Side-chain replacements in an antibody Fv directed at a Christensenella HPt domain

The binder covered a largely helical surface on an HPt domain-containing protein from Christensenella. On this surface, lysines and arginines lay alongside a nonpolar patch of phenylalanine, leucine, methionine and valine. Binding was never measured, and every structure and outcome described here came from computational prediction.

Target sequence: MNREKLIAAGIDYDDGLKRMSGNEALYEKFLIKFLQDDNIHILGKSGQVDTDTVFRAVHTLKGVSATLGIKELAEACDVICKKIRAGETDYELNEVYRRYGNVAQAIEAEVK

Starting Fv: VH: QITLKESGPTLVKPTQTLTLTCTVSGFSLTSYNVHWIRQPPGKALEWLGVIDKDGEAWYNAAFMSRLTITKDNSKNQVVLTMNNMDPVDTATYYCARQFAMMLFFDYWGQGTLVTVSS VL: DIQMTQSPSSLSASVGDRVTITCKASQDIGEDLAWYQQKPGKAPKLLIYDADFRETGVPDRFSGSGYGTDFTFTISSLQPEDIATYFCQQYYIQLPTFGQGTKLEIK

Binder residues carry the prefix H: (heavy chain) or L: (light chain), and target residues carry none. Numbering is sequential along each chain and follows no antibody scheme.

In the starting model, acidic residues of CDR-H2 paired with Lys29 and Lys33, while CDR-H3 lay against Phe30, Gly63, Val64 and Leu68. CDR-L1 and CDR-L3 converged on Arg19, and CDR-L2 covered Phe55, Arg56, His59 and Arg85. Each mutant was made from the best design so far and compared with it.

(1) H:M101L, in CDR-H3, was favored by the calculation. The methionine had rested against Phe30, Val64 and Leu68, whereas the leucine kept Val64 and met Lys33 and Phe34. Leucine is similarly nonpolar but branched and less flexible, and it may have fitted between the helices at a smaller cost in conformational freedom. The replacement was carried forward.

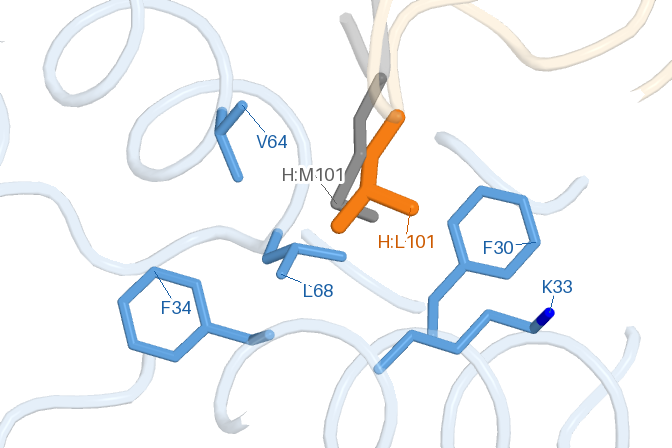
H:M101L, with the old side chain in gray, the new one in orange, and target residues Phe30, Lys33, Phe34, Val64 and Leu68 in blue. In every panel, a dashed line is a polar contact in that particular model; the discussion ignores those that don't recur across predictions.

(2) At the neighboring position, H:A100P was predicted to be very harmful. The alanine had only grazed Thr60 and Val64, yet the mutant could not be placed reliably on the target. With so little contact to lose, the likelier cause was proline's constraint on the CDR-H3 backbone. Alanine was retained.

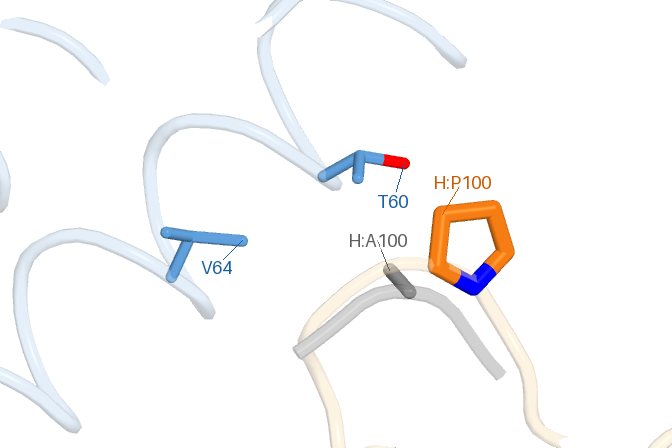
H:A100P beside target residues Thr60 and Val64.

(3) The calculation disfavored H:L101P. Proline touched Thr60 and Val64 but did not reach Lys33 or Phe34 as leucine had, and the binder shifted. Also lost were the hydrogen bond from H:Lys53 to Gln36, the salt bridge from L:Asp52 to Arg85, and the packing of L:Phe53 against His59. A short, rigid residue here appeared to disturb the seating of both chains, and leucine stayed.

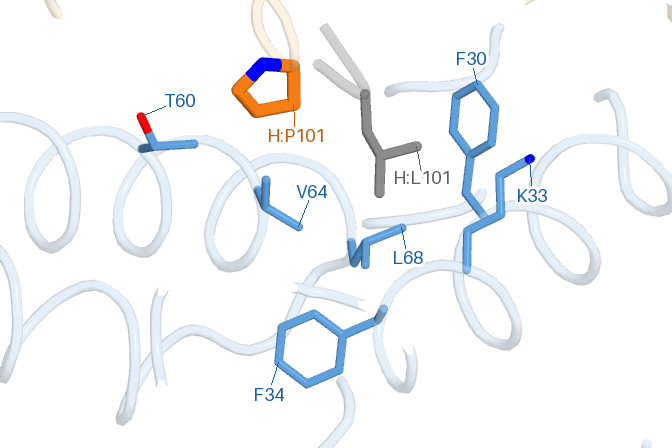
H:L101P among target residues including Lys33, Phe34, Thr60 and Val64.

(4) L:D50L, in CDR-L2, was strongly disfavored by the calculation. The aspartate had lain against His59 and formed a hydrogen bond with it, while the mutant yielded no dependable model of the complex. Leucine has a similar branched shape but no polar group, which suggested that this site needed polar recognition. The mutant was set aside.

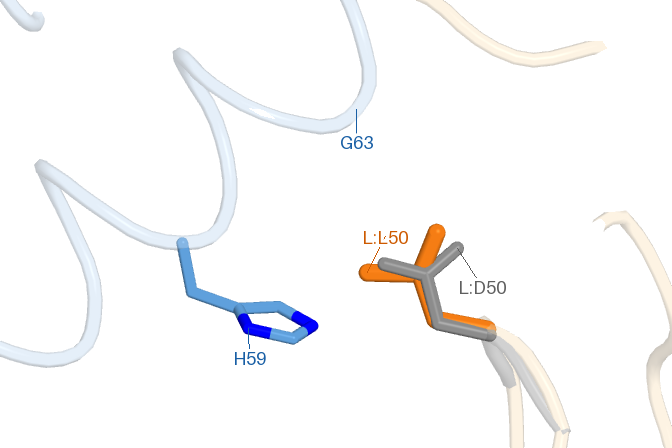
L:D50L laid onto the earlier design's pose, with target residues His59 and Gly63.

(5) In CDR-L3, L:Q94F was predicted to be very helpful. Phenylalanine preserved the glutamine's main-chain hydrogen bond with Arg19 and its contact with Met20, and added packing against Leu26 and a backbone hydrogen bond to Ser21. Farther away, H:Lys53 settled against Lys33, and H:Asp54 gained packing and a salt bridge with Lys29. The ring probably covered the nonpolar Met20 and Leu26 better than an amide could. This mutant became the best design so far.

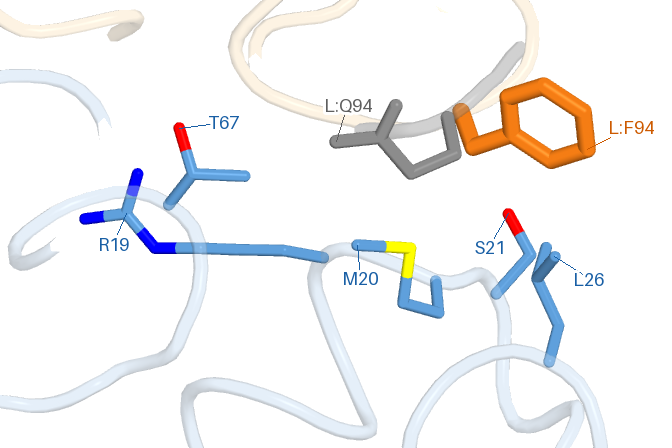
L:Q94F with target residues Arg19, Met20, Ser21, Leu26 and Thr67.

(6) The CDR-H2 replacement H:W58G was predicted to be severely harmful. The tryptophan had covered Ala25 and Leu26, and without it no trustworthy binding arrangement emerged. Glycine removed the whole packing surface and may also have loosened the local backbone. Tryptophan was kept.

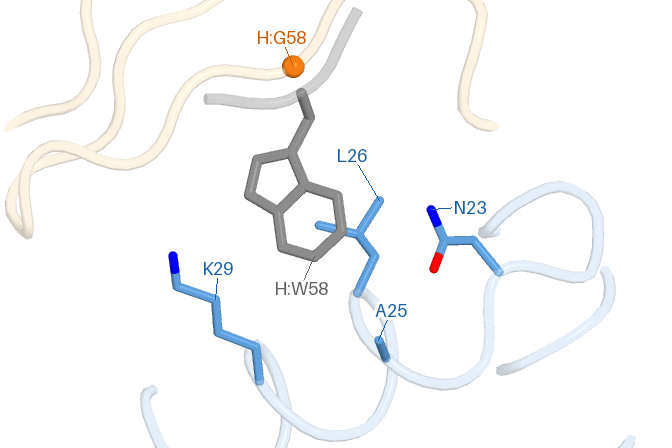
H:W58G opposite target residues Asn23, Ala25, Leu26 and Lys29.

(7) H:M102L and L:G30E, made together, were favored by the calculation. In CDR-H3, leucine lay against Gly63 and Val64 just as methionine had. In CDR-L1, glutamate formed a salt bridge with Arg19, where glycine had made no lasting contact. The new charge pair was a plausible source of the gain, but so was a snugger leucine, and neither replacement was tested alone. Both were carried forward.

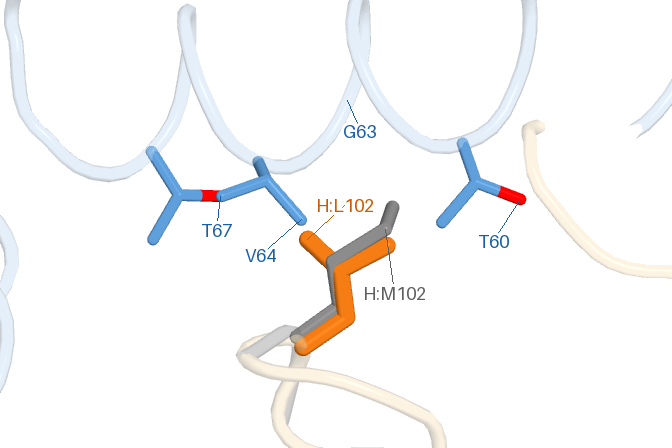
H:M102L against target residues Thr60, Gly63, Val64 and Thr67.

(8) The calculation strongly disfavored the combination of H:D54E and L:Y92K. The longer glutamate kept the aspartate's salt bridge with Lys33 but lost its hold on Lys29. L:Lys92 lay against Arg19, as the tyrosine had, and so brought like charges together. H:Asp52 gained packing and a salt bridge with Lys33, while H:Leu101 lost a contact it had by then made with Phe30. Repulsion and the loss at Lys29 could each have contributed, and neither replacement was adopted.

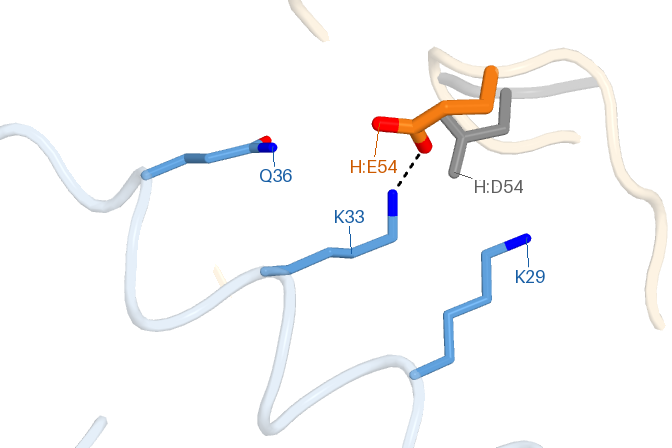
H:D54E near target residues Lys29, Lys33 and Gln36.

(9) H:W58Y was predicted to be harmful. Tyrosine still met Leu26 but gave up the tryptophan's contact with Ala25. Taken with the larger penalty for glycine, this suggested that the breadth of the ring mattered and that a smaller aromatic group was only a partial substitute. Tryptophan again remained.

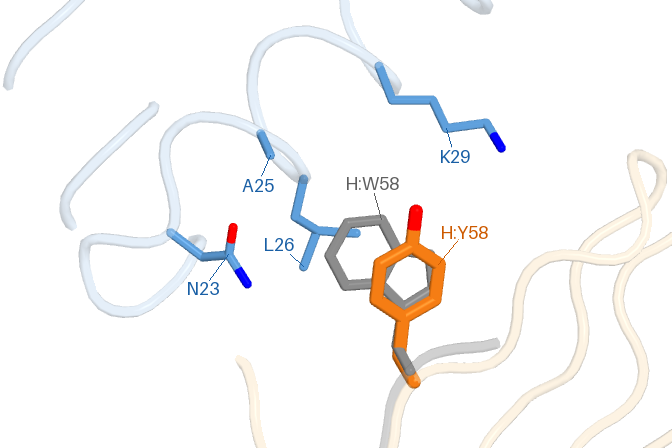
H:W58Y with target residues Asn23, Ala25, Leu26 and Lys29.

(10) L:E55D, in CDR-L2, was predicted to be harmless, with no clear benefit. Glutamate had formed a salt bridge with Arg56, which the shorter aspartate scarcely reached. That pairing apparently contributed little, or a nearby negative charge was enough. The best design so far kept its glutamate.

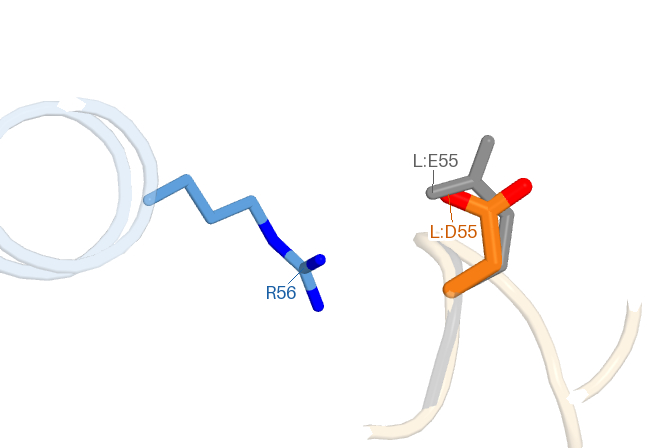
L:E55D beside target residue Arg56.

(11) In the same loop, L:F53A was heavily disfavored by the calculation. The phenylalanine had spanned Phe55, Arg56 and His59, whereas alanine only brushed His59. The backbone hydrogen bond from L:Arg54 to Arg56 disappeared, as did the contact of H:Leu101 with Phe30. The ring seemed both to bury helix surface and to steady the wider interface, and it was retained.

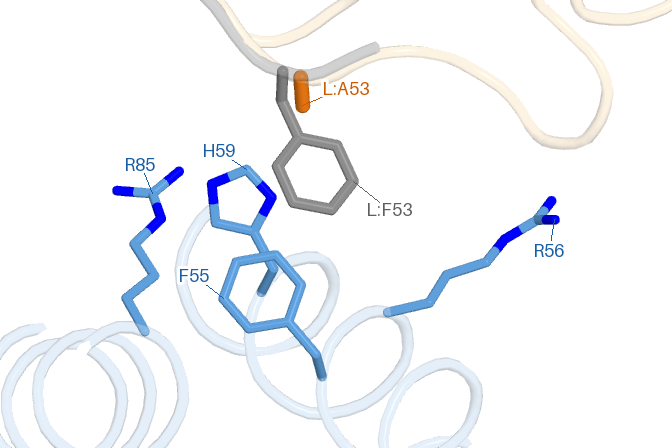
L:F53A facing target residues Phe55, Arg56, His59 and Arg85.

(12) H:K53T, in CDR-H2, was predicted to be helpful. The binder's lysine had rested against the target's Lys33, and threonine formed a hydrogen bond with that residue instead. Exchanging a positive charge for a neutral hydroxyl probably suited this basic stretch of helix. The replacement joined the best design so far.

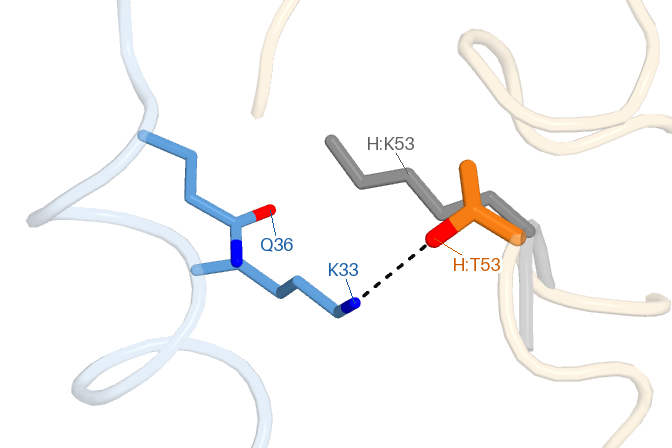
H:K53T near target residues Lys33 and Gln36.

(13) The calculation neither favored nor disfavored L:Y92L. Tyrosine had lain along Arg19, while leucine made only glancing contact, so the aromatic packing appeared dispensable. If lysine at this position had contributed to the outcome of mutant 8, its charge was thus a likelier cause than the missing ring. Tyrosine was left in place.

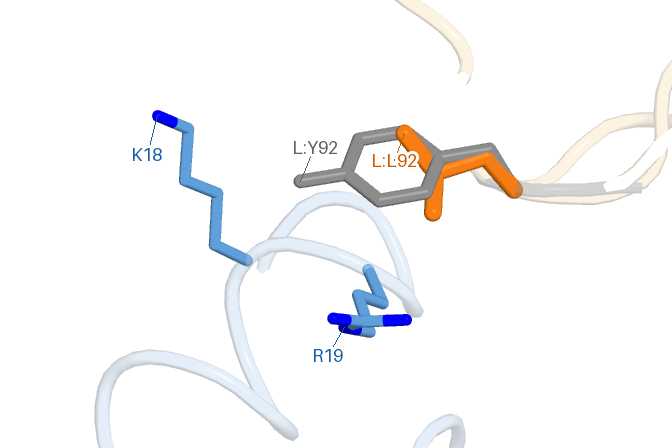
L:Y92L alongside target residues Lys18 and Arg19.

(14) Together, H:T53L and L:I93V were predicted to be harmful. Leucine exchanged the threonine's hydrogen bond to Lys33 for simple packing. In CDR-L3, valine settled against Arg19, where isoleucine had only skimmed Lys18, Arg19 and Ser21. H:Asp54 gained packing with Lys29, but H:Leu103 parted from Phe30. The lost hydrogen bond offered one explanation, although the effects of the replacements could not be separated. Neither was kept.

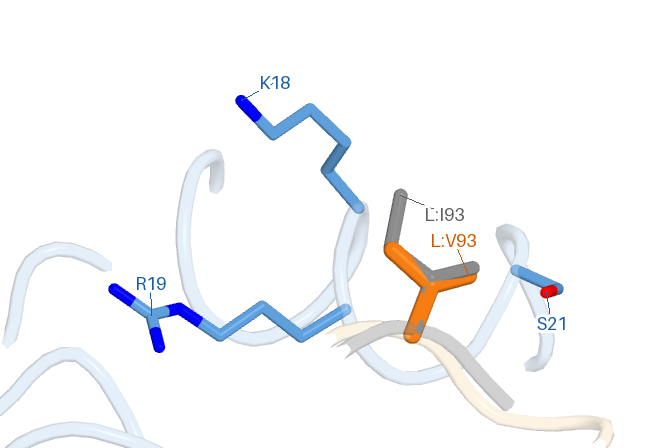
L:I93V with target residues Lys18, Arg19 and Ser21.

(15) L:F53P was disfavored by the calculation. In place of the ring's packing across Phe55, Arg56 and His59, proline made only marginal contact with His59 and Arg85. L:Asp50 lost a salt bridge with Lys62, L:Arg54 its backbone hydrogen bond to Arg56, and H:Leu103 its contact with Phe30. Loss of the ring was again the probable cause, though the contacts did not explain why proline cost less than alanine. Phenylalanine stayed.

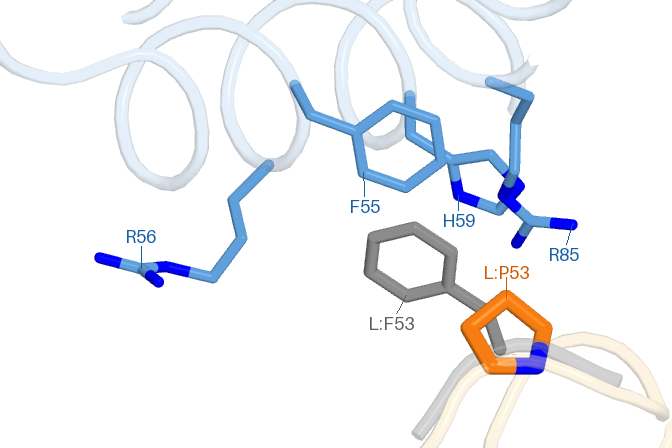
L:F53P opposite target residues Phe55, Arg56, His59 and Arg85.

The best design overall was mutant 12, which carried H:K53T, H:M101L, H:M102L, L:G30E and L:Q94F. The calculation strongly favored it over the starting Fv, and its interface was predicted with confidence.

Final Fv: VH: QITLKESGPTLVKPTQTLTLTCTVSGFSLTSYNVHWIRQPPGKALEWLGVIDTDGEAWYNAAFMSRLTITKDNSKNQVVLTMNNMDPVDTATYYCARQFALLLFFDYWGQGTLVTVSS VL: DIQMTQSPSSLSASVGDRVTITCKASQDIEEDLAWYQQKPGKAPKLLIYDADFRETGVPDRFSGSGYGTDFTFTISSLQPEDIATYFCQQYYIFLPTFGQGTKLEIK

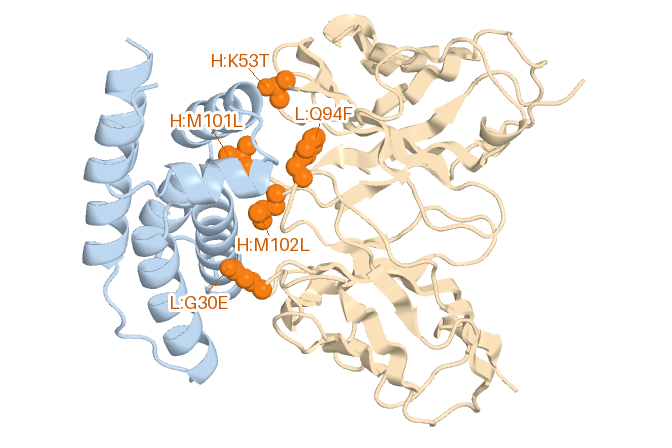
The whole final complex, with the target in pale blue, the binder in pale orange, and side chains that differ from the start as orange spheres.

Taken together, the predictions favored a binder that set large nonpolar side chains against this target's helices. The clearest cases were tryptophan at H:58 over Ala25 and Leu26, phenylalanine at L:94 over Met20 and Leu26, and phenylalanine at L:53 across Phe55, Arg56 and His59. Leucine was preferred at H:101, where it finally met Phe30, Lys33, Phe34 and Val64.

Around these contacts, the predictions favored acidic or neutral polar partners for the target's histidine and basic residues, notably aspartate at L:50 for His59 and Lys62, and threonine at H:53 for Lys33. Glutamate at L:30 and leucine at H:102 were supported only as a pair, and the case for aspartate at H:54 also rested on a double mutant. L:55 tolerated a shorter acid, and L:92 tolerated leucine. The changes to avoid, as modelled, were shrinking the aromatic side chains at H:58 and L:53, making L:50 nonpolar, placing proline at H:100, H:101 or L:53, and, more tentatively, putting positive charge beside Arg19 or Lys33.